Fitting an antibody to a Streptomyces sigma factor domain

A tryptophan sits on a helical face of this target, its broad ring surrounded by charged side chains and a few greasy ones. The target is a Streptomyces protein containing an RNA polymerase sigma factor 70 region 4 type 2 domain, and the binder is an antibody Fv. Every structure and binding outcome here is computed, not measured.

The target sequence: MTDALDEAIEAATQDVTAISDPVASFRATREVRAQLNAGDRRLIEHEKRMVWLLREGRTWEEVGEMLGFSGSRAEAIARGR

The starting design: VH: QVQLVQSGAEVKKPGSSVKVSCKASGGTLSLRGASWVRQAPGQGLEWMGGILLNLNMINYAQKFQGRVTITADESTSTAYMELSSLRSEDTAVYYCARIYLTVEAIYLDYWGRGTLVTVSS VL: DIQMTQSPSTLSASVGDRVTITCRASEGIDDFLAWYQQKPGKAPKLLIYKADILQSGVPSRFSGSRSGTEFTLTISSLQPDDFATYYCQQNIGFSWTFGGGTKVEIK

A model of the two together, with the target as the first chain:
């Protein structure tokens, strides 16, 4: 899983550095950053859903303990904060 | 193409139990989770509970807690719903639906055709 | 349990009309809401998930929106195939609920 992600990121960074025109290279870099940011947001949504599933039948403190942080942190993740 | 095939209609007496099956077939997709939804004649949809196989989670609507049991057999891609202590108010069509979980969302994407359960004296 | 209050319960409309159906959640459910269509004698069919994302194969005349705990399904120009009953469903956590349904009938 992480090997495939590392390879994809390395390929994308090599692609932008291969563009000789600095304006075009800058714009291509912004597009890659936009895709990475979108991917990060999708994963954050997945974390949120997992916390809400764990919350079923449990207190926030119990969920936090399962995940290795405070109940306040678990609730913040679930609420997108 | 995934199809959800449910067991046939049943007529039951009050106080008895019913167990409805739901088998996923067609294509290469395995059943990842299943939800049971019922609909009494002329009424709306009512969520009964569900099972998420990959996460080993089962939950039931409060109304059915204690009377409903949802199980699954991964080897046959079949989910089951058993409802006990039947009453006339339990007369309904019982649907199974596949729970589809993505990184962003969860929803019921494929539904069985429904199983009519009639509870009468 | 989270209650989903759906309105109207019945709606009469003509082909070509813009149709709006509303669901209100009794508490915050974020965007964890789906819309389903059901025709008589048939199982429900998923239209929209995550409040505003169209399921594959659903016509673009369907759309969803959210304002706080109020969710709206809109059909921009009603077609003959759209006469059906529509249900919202909240799916926050793992204790889900449906709205009471809205029957869209021919005027």

Numbering runs sequentially along each chain. Antibody residues are marked heavy or light, and unmarked residues belong to the target.

The first mutant combines heavy L55M, V103G and E104M, and grafting these onto the starting design loosens its predicted grip. Heavy Met55 gains packing on Met50, but in CDR-H3, heavy Gly103 gives up the valine's packing on Arg42 and His46 and some of its hydrogen bonding to His46. Heavy Met104 still lies against Arg42, without the glutamate's salt bridge. The losses probably outweigh the gain.

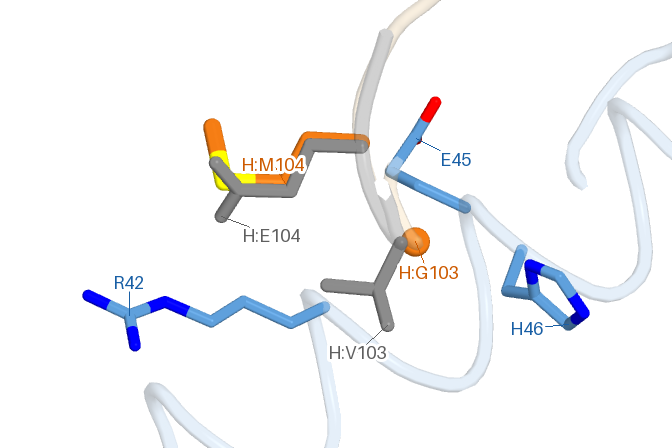
Heavy V103G and E104M near Arg42, Glu45 and His46, with old side chains gray, new ones orange and target residues blue. Dashes in these pictures mark polar contacts in a single prediction; a bond that most other predictions lack is treated as absent in the text.

According to the prediction, the mutant with heavy T102K and light F32W binds worse than the starting design. Heavy position 102 only grazes His46 either way, and light Trp32 covers Lys48, Arg49 and Trp52 as the phenylalanine does. Heavy Leu101, however, comes off Met50, so one of the larger side chains may be shifting the fit.

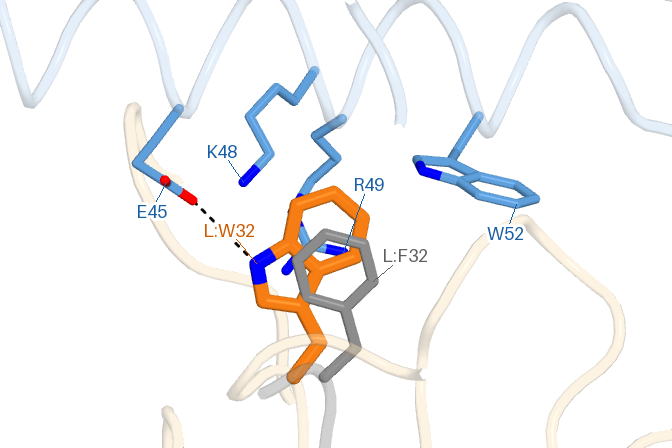
Light F32W with Glu45, Lys48, Arg49 and Trp52.

With heavy V103T and light F94L, predicted affinity goes down. Threonine has valine's shape but is more polar, and it stays on His46 while losing Arg42 and part of the hydrogen bonding. In CDR-L3, light Leu94 keeps the backbone hydrogen bond to Glu56 but lacks the ring's packing on Leu53 and Glu56.

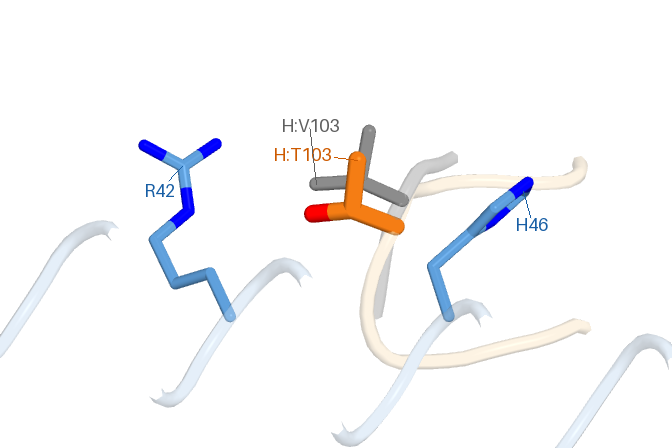
Heavy V103T beside Arg42 and His46.

Adding heavy N59S and E104K weakens the modelled hold on the target. In CDR-H2, heavy Asn59 hydrogen-bonds to Glu56 and packs against it, whereas the shorter serine hardly reaches it. Heavy Lys104 puts a positive charge beside Arg42, likely turning attraction into repulsion, and heavy Val103 loses some hydrogen bonding to His46.

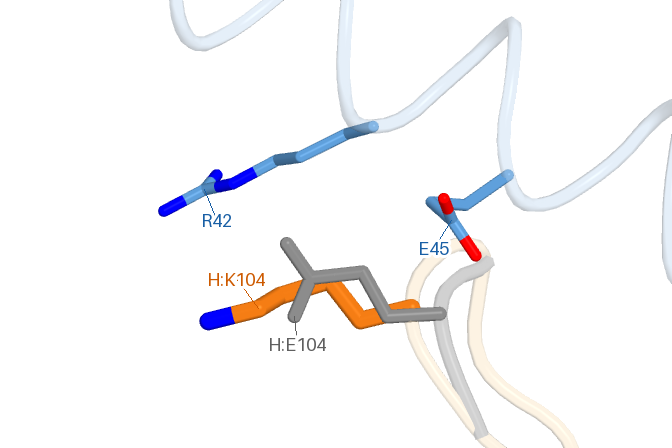
Heavy E104K near Arg42 and Glu45.

The prediction has the heavy E104Q, light I92D mutant binding far worse than the starting design. No reliable pose emerges, so only the old contacts can guide us. Glutamine cannot form the salt bridge to Arg42, and aspartate puts a charge where light Ile92 offers a hydrophobic surface to Trp52. Either could be costly.

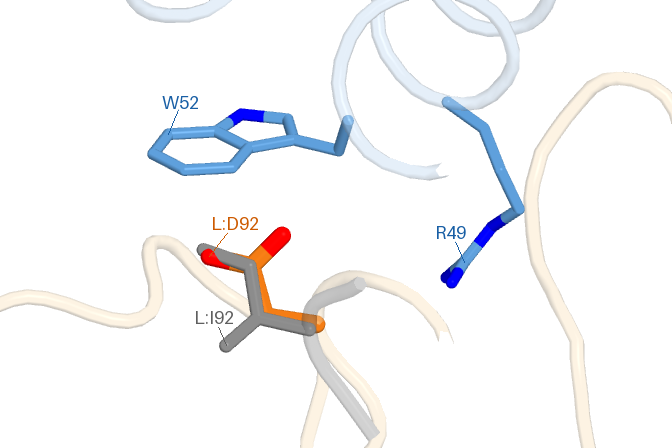
Light I92D, laid onto the earlier design's pose, with Arg49 and Trp52.

For heavy N59Y with light K50Y and G93N, computed affinity falls steeply, and the antibody cannot be placed with confidence. The tyrosines displace the asparagine that bonds to Glu56 and the CDR-L2 lysine that pairs with Glu45. Light Gly93 lies at the fringe of Trp52, Leu53 and Glu56, where a side chain may not fit.

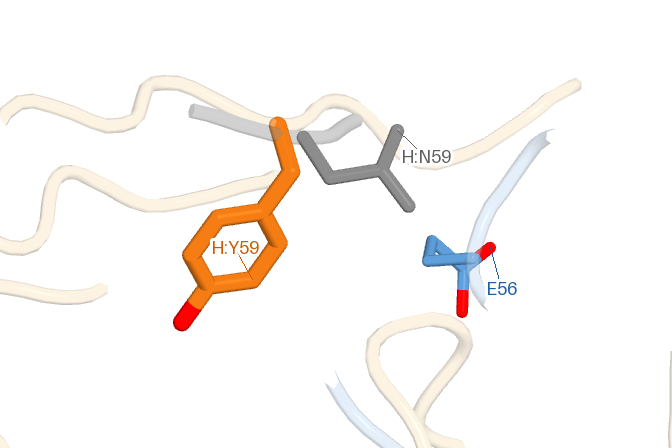
Heavy N59Y, laid onto the earlier design's pose, beside Glu56.

Grafting on heavy N59R and A105Y greatly loosens the predicted grip. Arginine might seem a natural partner for Glu56, but it is much longer than asparagine, and tyrosine adds a ring where heavy Ala105 just brushes Arg49. Crowding is plausible, though there is no trustworthy pose to show it.

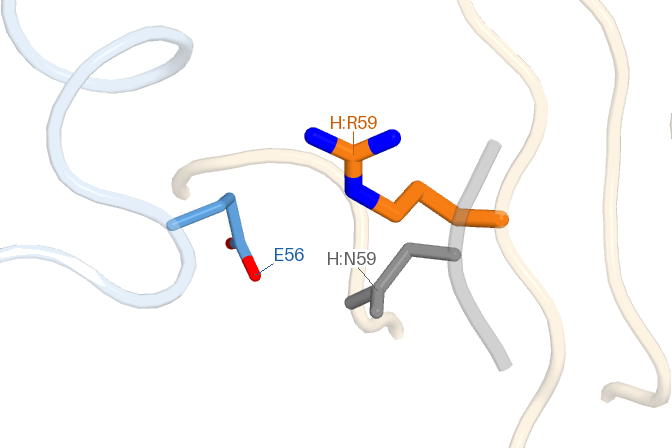
Heavy N59R beside Glu56.

According to the prediction, the light D30E, S95T mutant binds better than the starting design. In CDR-L1, light Asp30 forms a salt bridge with Lys48. Glutamate, one carbon longer, keeps it, reaches Arg79 for another, and packs against both residues and Trp52. Light Thr95 hydrogen-bonds to Glu56, which the serine scarcely touches, although light Phe94 slips off Leu53. Both replacements plausibly help, and both carry forward in the best design so far.

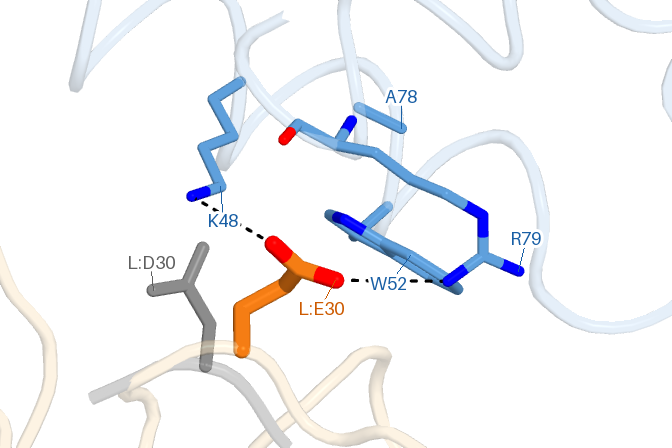
Light D30E with Lys48, Trp52, Ala78 and Arg79.

With heavy E104A and light T95R, predicted affinity drops below that of the best design so far. Alanine abandons Arg42 altogether. Light Arg95 trades the threonine's hydrogen bonds for a salt bridge with Glu56, but heavy Asn59 and light Phe94 stop packing on that residue. The new charge pair apparently cannot cover these losses.

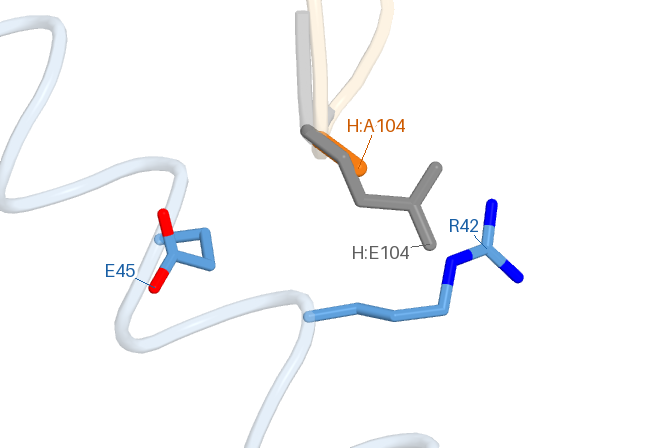
Heavy E104A near Arg42 and Glu45.

Putting heavy A105W and light K50H and G93I into the best design so far sharply weakens its modelled grip and leaves the pose uncertain. Histidine is shorter than lysine and mostly neutral, making it a poor salt-bridge partner for Glu45. The other replacements add bulk at small positions on the edge of the interface, where room may be scarce.

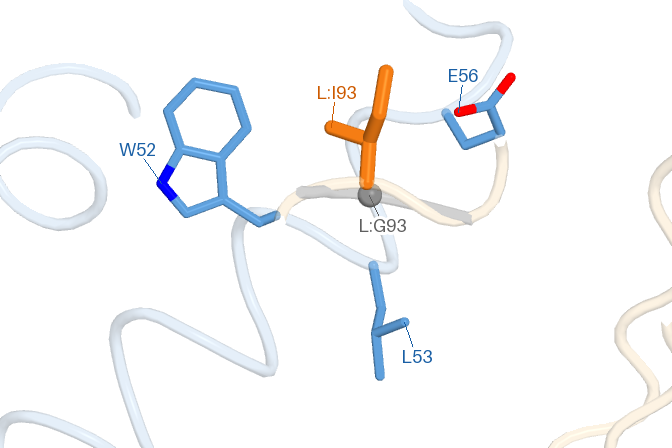
Light G93I with Trp52, Leu53 and Glu56.

The mutant with heavy L52I, heavy I106L and light N91L is predicted to bind better than the best design so far. Heavy Ile52 packs on Leu53, which the leucine by now only skims, and light Phe94 returns to Leu53 as well. Heavy Leu106 still rests on Arg49, and light Leu91 keeps the hydrogen bond to it, which runs through the backbone and needs no polar side chain. Light Lys50 loses its packing on Glu45, and light Thr95 its backbone bond to Glu56. Better cover of Leu53 may explain the gain, and all three replacements join the best design so far.

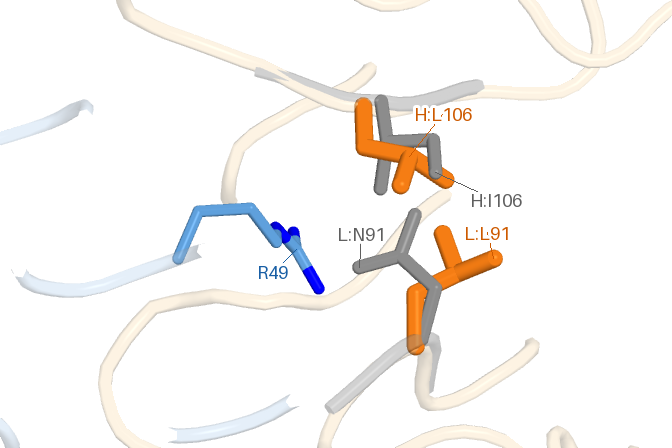
Heavy I106L and light N91L around Arg49.

For light L91I and T95Y, computed affinity goes down. Light Ile91 preserves the backbone bond to Arg49, while light Tyr95 makes little contact with Glu56 and loses the threonine's hydrogen bond. That is the visible cost, though the isoleucine may also contribute.

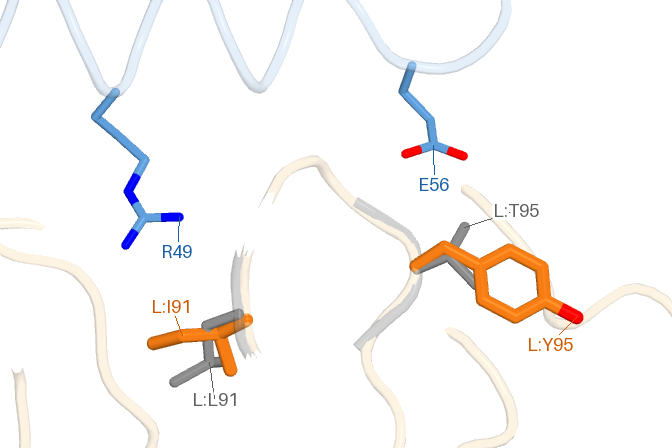
Light L91I and T95Y with Arg49 and Glu56.

Introducing heavy L106I and light L91V loosens the predicted grip of the best design so far. Both positions keep their contacts with Arg49, and light Thr95 regains its backbone bond to Glu56. Farther off, heavy Ile52 leaves Leu53, and heavy Val103 loses packing on Leu43 and some hydrogen bonding to His46. Side chains that branch close to the backbone may seat the loops differently here.

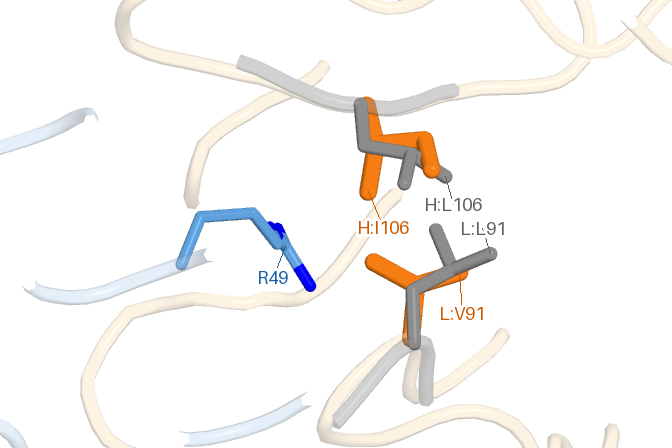
Heavy L106I and light L91V around Arg49.

According to the prediction, the heavy V103W, light F32W mutant binds far worse than the best design so far. Heavy Val103 fits against Arg42, Leu43 and His46, but tryptophan retains only Arg42 and loses the hydrogen bonds to His46. The salt bridge from heavy Glu104 breaks, and light Glu30 comes off Trp52. Light Trp32 holds its own contacts, yet heavy Leu101 again leaves Met50, as in the earlier F32W mutant. That repeat suggests the larger ring disturbs the fit.

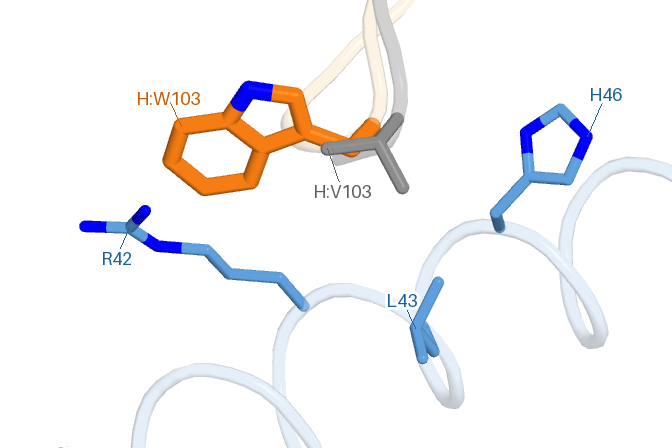
Heavy V103W with Arg42, Leu43 and His46.

With heavy L106W and light E30L and F32Y, predicted affinity plunges, and no dependable pose is found. Leucine cannot replace the glutamate's salt bridges to Lys48 and Arg79. The other replacements enlarge side chains already resting on Arg49 and may crowd it.

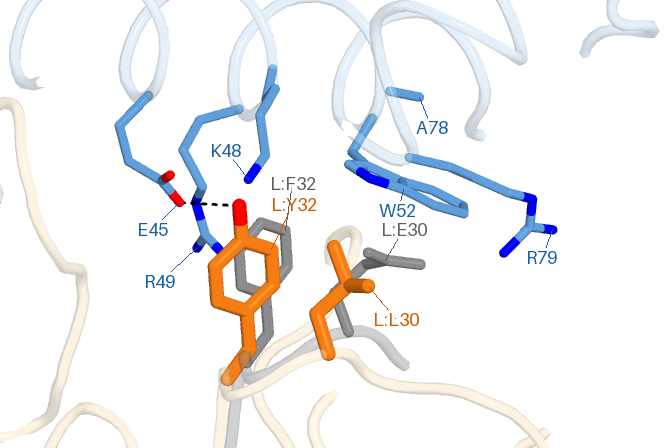
Light E30L and F32Y with Glu45, Lys48, Arg49, Trp52 and Arg79.

Grafting on heavy L101R and light L91P and T95I greatly weakens the computed grip, leaving the binding mode unresolved. Arginine brings charge to a hydrophobic contact with Met50, proline may distort the backbone that bonds to Arg49, and isoleucine has no hydroxyl to offer Glu56. Their separate effects cannot be told apart.

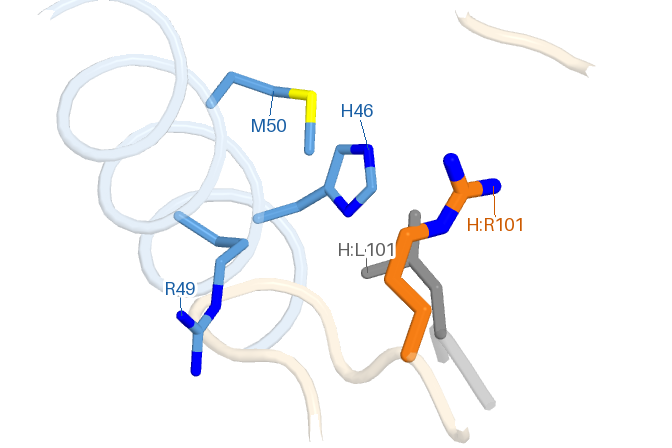
Heavy L101R, laid onto the earlier design's pose, with His46, Arg49 and Met50.

The heavy I52Y, light F94S mutant is predicted to bind far worse than the best design so far. Both original side chains pack on Leu53. Tyrosine may be too large for that job and serine too small, though the pose is too uncertain to confirm either.

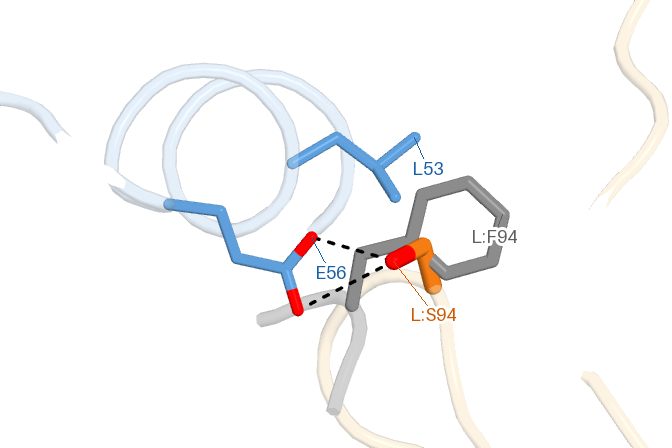
Light F94S with Leu53 and Glu56.

The best design overall carries heavy L52I and I106L with light D30E, N91L and S95T. It is predicted to bind far better than the starting design, with moderate confidence in the modelled interface.

Its sequence: VH: QVQLVQSGAEVKKPGSSVKVSCKASGGTLSLRGASWVRQAPGQGLEWMGGIILNLNMINYAQKFQGRVTITADESTSTAYMELSSLRSEDTAVYYCARIYLTVEALYLDYWGRGTLVTVSS VL: DIQMTQSPSTLSASVGDRVTITCRASEGIEDFLAWYQQKPGKAPKLLIYKADILQSGVPSRFSGSRSGTEFTLTISSLQPDDFATYYCQQLIGFTWTFGGGTKVEIK

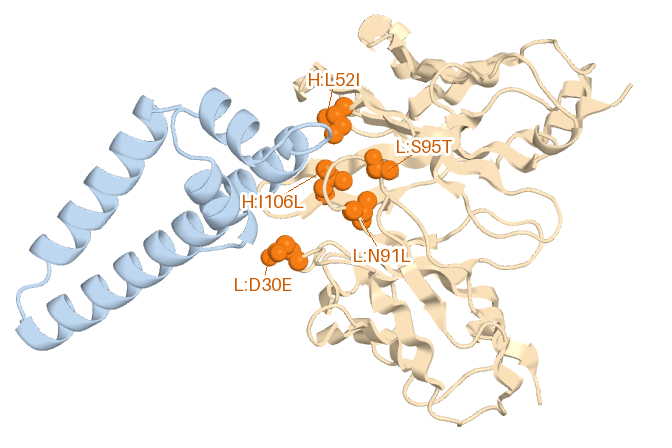
The final complex, with the target pale blue, the binder pale orange and side chains that differ from the start as orange spheres.

What the predictions favor against this target is a hydrophobic core edged with matching charges, bearing in mind that no replacement is tested alone. The core takes light Phe32 and Ile92 on Trp52, heavy Leu55 and Leu101 on Met50, and heavy Ile52, heavy Met57 and light Phe94 on Leu53. Compact heavy Val103 suits Arg42, Leu43 and His46, while leucines at heavy 106 and light 91 suit Arg49.

Around that core, the predictions favor glutamate at heavy 104 for Arg42, glutamate at light 30 to span Lys48 and Arg79, and lysine at light 50 for Glu45. Glu56 is best met by small hydrogen-bonding side chains, heavy Asn59 and light Thr95. They argue against removing those charges, enlarging light Phe32 or heavy Val103, and adding bulk at heavy 59, heavy 105 or light 93. The gains come from replacements that barely change a side chain's size.